# Editing a minibinder against a Leifsonia head-tail adaptor protein

Target, a head-tail adaptor protein from unclassified Leifsonia, or possibly one domain of it: MDATWLRSPEEPTWDRGGQTVYRVRLWARPPEPYTGWNLDDWEVTATAVTEVIAWAEQEAARLRGGRCEVFVQATDHGTLRDGTLAEQVHHIRVYGEPADTAATETVLTFRTE

Starting minibinder, 76 residues: GDFDPEVVARRVLEEDLLRGEALWFQDPNNPNIFYDVDVYDRTDDEIFVESEVFRRDEDGRLILIATLRLIIRLVQ

Predicted starting complex, target first:
Amino acid sequence: MDATWLRSPEEPTWDRGGQTVYRVRLWARPPEPYTGWNLDDWEVTATAVTEVIAWAEQEAARLRGGRCEVFVQATDHGTLRDGTLAEQVHHIRVYGEPADTAATETVLTFRTE
Amino acid sequence: GDFDPEVVARRVLEEDLLRGEALWFQDPNNPNIFYDVDVYDRTDDEIFVESEVFRRDEDGRLILIATLRLIIRLVQ
């Protein structure tokens, strides 16, 4: 972690209130005979991320082997390759960890045209 | 699971996904397999992809069964 004190702040564009949309993933171990992780996917709106985190941890604690992830929803606007304007919705993880699964790494090669 | 990294790669190429773009889609050859694809980096020659792989069970619930880390290498 690196922190930098800003002696002379730039012109601010602070958002100072309102609701923020979060995406919460709740993971649970499925009952036998299934393996893997059940996903419960939530859209949560709140004024403070700490409120969302507390809720997510409480809900995960009720689940078999429960885990949670909290994402902030961010919207970006850009121009696609064809010149059209597009709205892109991103989910940025701000709390928790992905569910633990076996990872498969693969390299595939394709010919360009 | 019965999933196929080439399915993911071809879909990324068909959709021309850029860095930071994501896509949720059903495997065209296996109706109970779904991919949550994220392109986290892209150069002129390579596309770096992470995909969570889900199986839909008999009750309609999604079960995360694997994580795919994929490099799509483009050659002339």

Every structure and effect described here came from computational prediction, and none was measured.

The site centered on the target's strand from A103 to R111, with a second patch around R25, W27 and Y34 to L39. The binder laid its fourth strand along both through backbone hydrogen bonds, while its helix covered the target's F110.

Each step was compared with the baseline, the best design up to that point, and its edits were kept only if it became the new baseline. Edited residues are always the binder's, and the partners they touch are the target's.

## Step 1: P5->T + E52->Y

We began with P5, which rested on T106 from the helix, and E52, which formed a salt bridge with R25 from the third strand. Predicted binding was weaker. T5 only grazed the target, while Y52 lay against W27 and hydrogen-bonded to the A99 backbone. Those gains may not have repaid the lost charge pair.

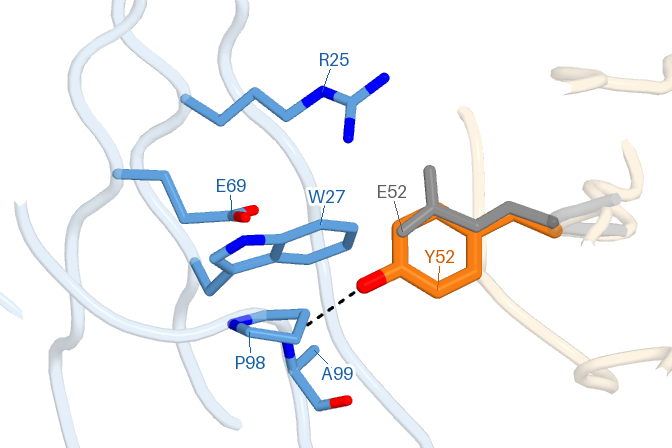
E52->Y near target R25, W27 and A99, with the old side chain gray, the new one orange and target residues blue. The close-ups each come from a single predicted structure, whose polar contacts are dashed; a bond that most other predictions lack is treated as absent in the text.

## Step 2: R10->N + L70->Y

Helix residue R10 leaned on F110, and L70, in the fourth strand, on T106 and L108. The modelled interaction got weaker, and no reliable pose emerged. Perhaps tyrosine was too bulky there, or asparagine unsettled the helix.

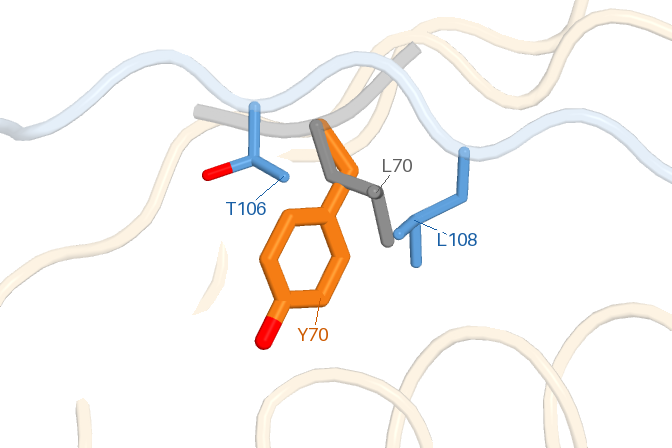
L70->Y beside target T106 and L108.

## Step 3: R10->L + L64->R + L68->E

R10 touched F110. In the fourth strand, L64 sat against W27 and T101 and paired with the W37 backbone, while L68 brushed T104 and T106. Predicted binding was far weaker, with no dependable placement. Putting a charge into L64's greasy contact was a plausible cause, though it was never tested alone.

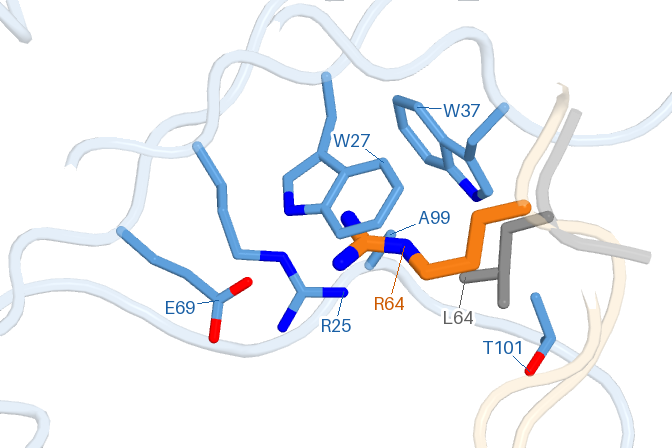
L64->R, laid onto the earlier design's pose, near target W27, W37 and T101.

## Step 4: E21->R + E58->D

E21, in the first strand, had no steady partner, and loop residue E58 skimmed Y34. The result was weaker predicted binding. Yet R21 reached Q88 with a hydrogen bond, and R73 gained T109, while D58 only gave up a faint touch. The contacts did not explain the decline.

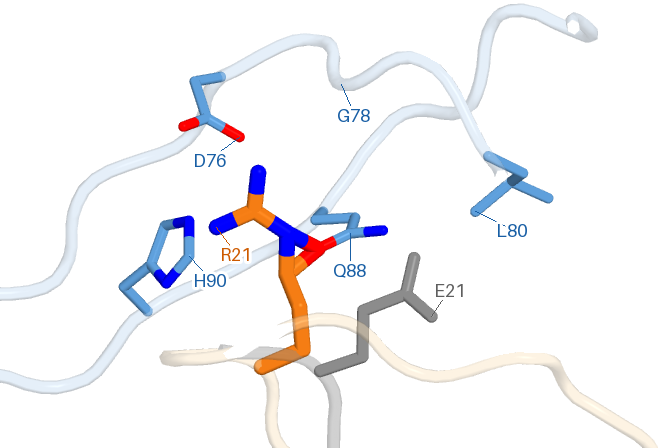
E21->R near target L80, Q88 and H90.

## Step 5: L13->G + R61->E + I63->L

L13 covered F110 from the helix. Early in the fourth strand, R61 formed a salt bridge with D40, and I63 lay on G36. The modelled interaction got much weaker, leaving the pose uncertain. Glycine removes a hydrophobic side chain and loosens helices, and glutamate could repel D40, so either might have contributed.

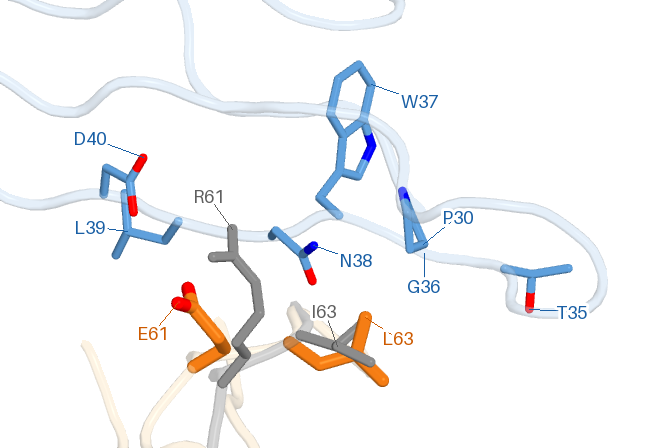
I63->L and R61->E near target G36, W37 and D40.

## Step 6: R10->K + L62->A

R10 lay against F110, whereas L62 held L39 through a backbone hydrogen bond. Predicted binding was about the same. K10 hardly reached F110, so arginine's contact seemed dispensable. A62 kept the backbone bond, which needs no particular side chain.

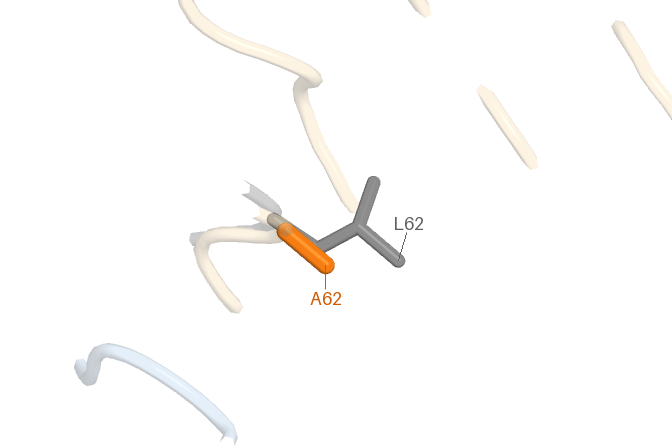
L62->A, with no target residue close enough to draw.

## Step 7: D16->G + A66->P

Loop residue D16 lightly touched R81, and A66, in the fourth strand, grazed T101 and A102. This pair left predicted binding weaker and the pose unresolved. Proline lacks a backbone NH and may have distorted the pairing strand, although glycine could also have loosened the loop.

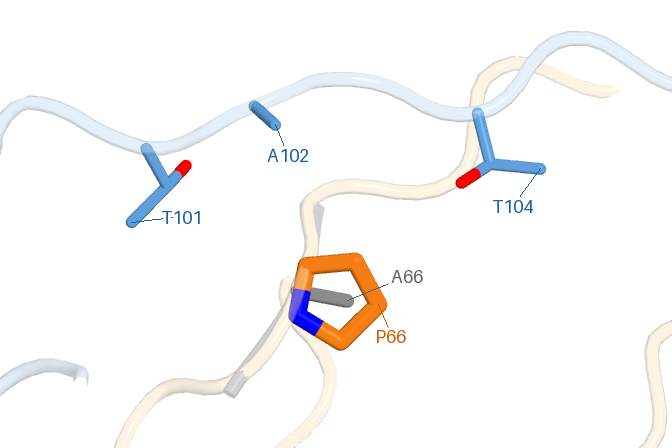
A66->P beside target T101, A102 and T104.

## Step 8: R61->N + I72->K

R61 paired with D40, and I72, farther along the same strand, pressed on F110. The modelled interaction became far weaker, and no trustworthy pose remained. Losing a salt bridge and placing a charge in a hydrophobic cluster were both possible causes.

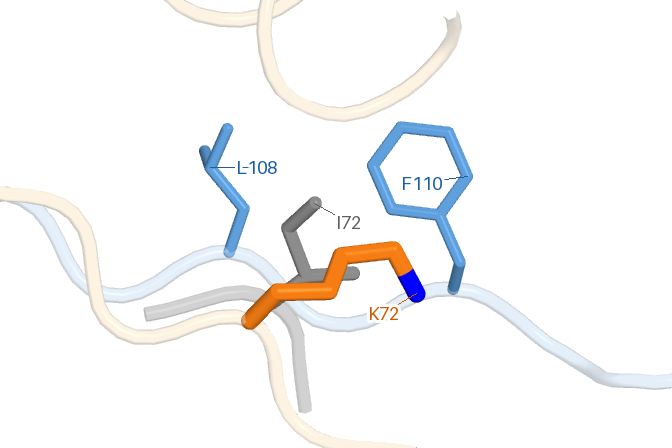
I72->K beside target L108 and F110.

## Step 9: E58->D + L68->Q

Both residues were marginal, E58 near Y34 and L68 near T104 and T106. Predicted binding hardly moved. D58 and Q68 stayed marginal, T67 gained A103, and L70 lost T106 and L108. The tolerance of D58 here pointed toward R21 as the likelier problem in step 4.

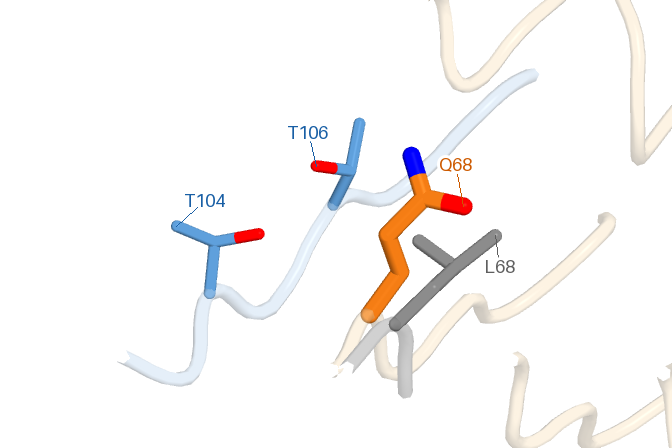
L68->Q beside target T104 and T106.

## Step 10: A66->H + T67->I

Midway along the fourth strand, A66 grazed T101 and A102, while T67 hydrogen-bonded to T101 and paired with the T104 backbone. Predicted binding was stronger, and this became the baseline.

H66 lay across A102, A103 and T104, hydrogen-bonding to T104's side chain and backbone. I67 covered T101 and A103 and added a backbone bond to A102, though P5 lost T106. Larger side chains probably suited this stretch of small target residues, but neither edit was isolated.

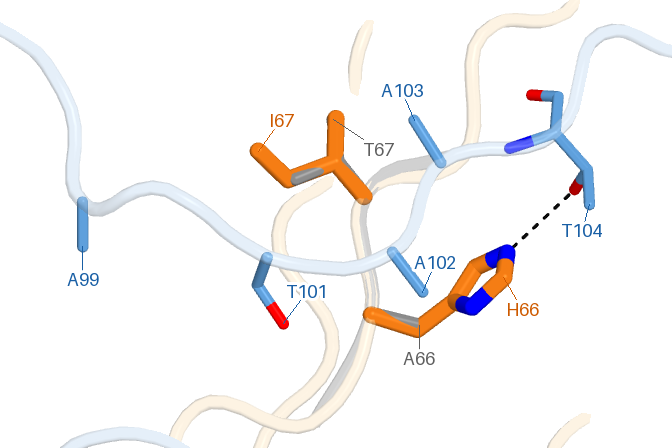
T67->I and A66->H along target T101 to T104.

## Step 11: E21->S + L70->K

E21 still lacked a steady partner, and L70 rested on T106 and L108. Predicted binding came out much weaker. S21 just brushed Q88, while K70 hydrogen-bonded to T106 and still touched L108. A charge beside leucine may have been costly, or E21 may have mattered in ways its contacts did not show.

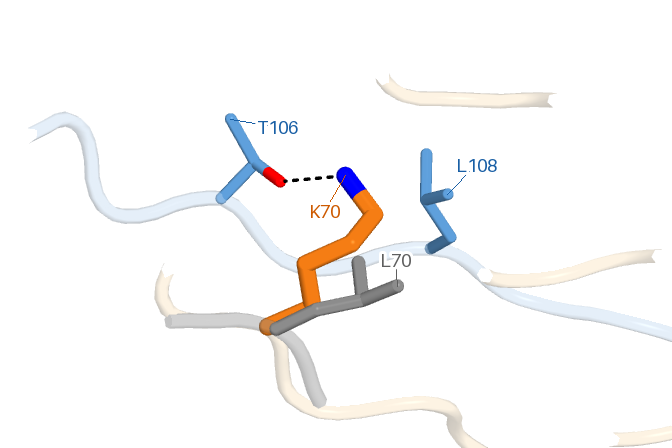
L70->K beside target T106 and L108.

## Step 12: E6->L + I63->S + H66->F

Helix residue E6 skimmed L108 and F110, I63 lay on Y34 and G36, and H66 covered A102 to T104 with hydrogen bonds to T104. The modelled interaction got weaker. L6 reached L108, but R10 lost F110, and S63 traded its packing for a bond to N38. F66 covered the same residues without histidine's hydrogen bonds, another possible cost.

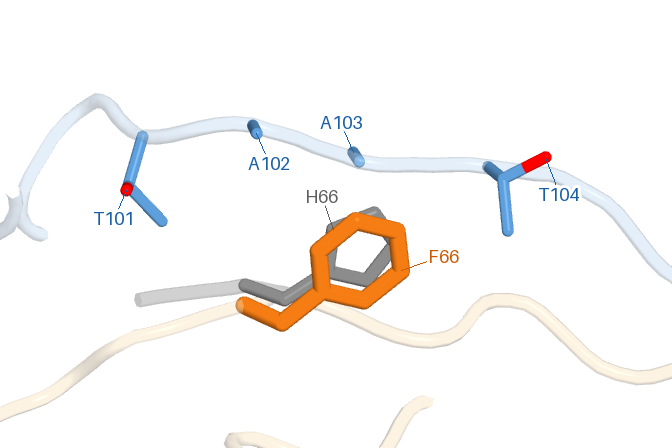
H66->F beside target T101 to T104.

## Step 13: R55->L + Q76->N

R55, in the third strand, grazed Y34 and T35, and the terminal Q76 had a backbone bond to R111. The modelled interaction got stronger, making this the baseline.

L55 settled on Y34, and N76 kept its bond while adding one to T112. I63 spread onto P30 and W37, and L18 touched R81. Hydrophobic cover for the tyrosine and an extra terminal bond could each have helped.

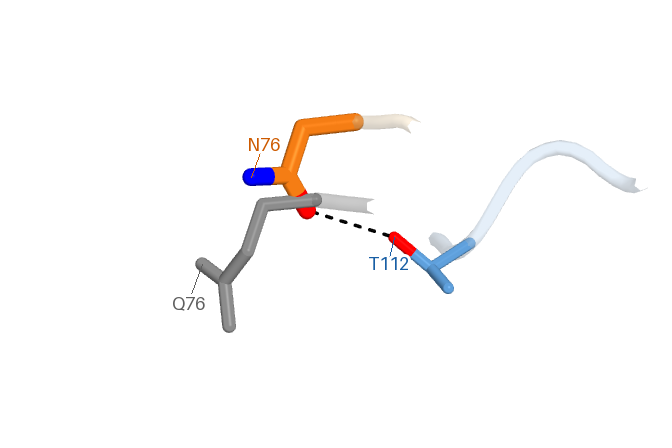
Q76->N beside target T112.

## Step 14: I63->S + H66->L

I63 now touched P30, Y34, G36 and W37, and H66 still held A102 to T104. Weaker predicted binding followed. S63 again bonded to N38, L66 made only glancing contacts, and L55 and D57 lost Y34, although P5 regained T106. As in step 12, a polar contact apparently could not replace what isoleucine and histidine supplied together.

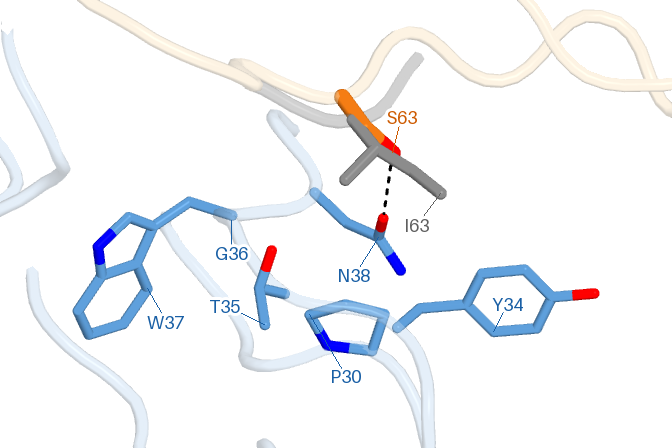
I63->S near target P30, Y34, W37 and N38.

## Step 15: P5->G + E6->D + L62->F

In the helix, P5 brushed L108, and E6 brushed L108 and F110. L62 paired with the L39 backbone. Predicted binding was essentially unchanged. The replacements kept those contacts, suggesting that these side chains mattered little. H66's bond to the T104 backbone and L70's contact with T106 disappeared without evident cost.

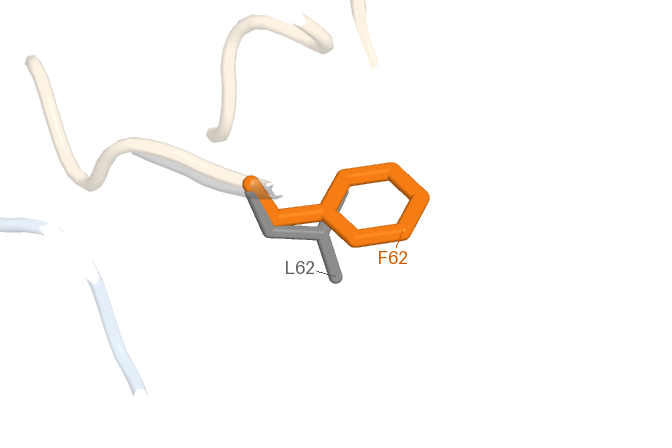
L62->F, with no target residue near enough to show.

## Step 16: D38->R + D57->T + L62->H

D38, in the second strand, had no steady partner. D57, in the third, lay on Y34, and L62 paired with L39. Predicted binding grew stronger, giving a new baseline. The replacements kept the same contacts and L70 lost T106, so contacts did not explain the gain. Reducing the binder's negative charge may have suited this acidic target.

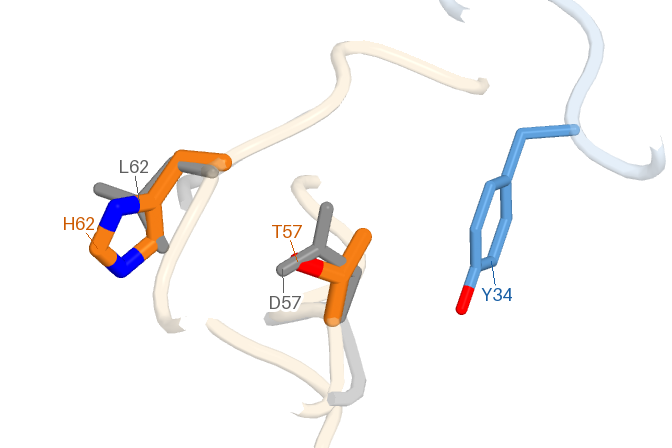
L62->H and D57->T, with target Y34.

## The resulting design

The best design came from step 16: GDFDPEVVARRVLEEDLLRGEALWFQDPNNPNIFYDVRVYDRTDDEIFVESEVFLRTEDGRHILIHILRLIIRLVN

It carried the edits of steps 10, 13 and 16. Its interface was modelled with confidence, and predicted binding was far stronger than at the start.

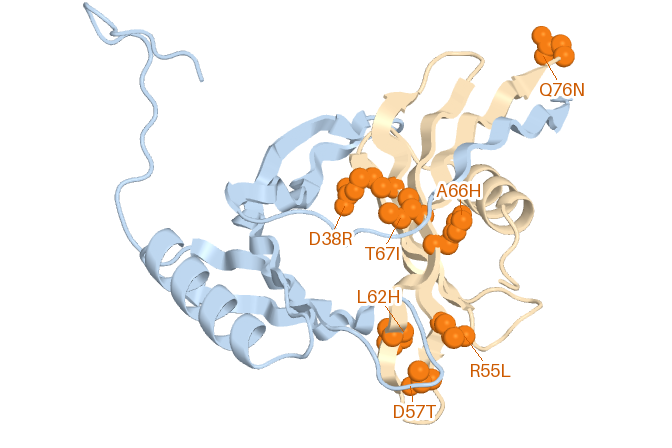
The final complex, target pale blue and binder pale orange, with side chains that differ from the start as orange spheres.

## What this target wanted

The predictions favored an unbroken binder strand, with positions 62 and 64 pairing to target L39 and W37, and positions 67 to 75 pairing along target A102 to T112. Along that strand, they favored hydrophobic side chains at 63, 64, 67 and 72, a histidine at 66 able to both pack and hydrogen-bond, and a small polar residue at 76.

Around it, the favored binder covered the target's F110 with A9 and L13, its W27 with F54, and its Y34 with L55, and met its R25 with acidic D36 and E52. Binder position 62 accepted varied side chains.

The predictions disfavored variants with charges at 64, 70 or 72, glycine at 13, proline at 66 or serine at 63, and those replacing E21, E52 or R61. Since every step combined edits, these preferences remained inferences.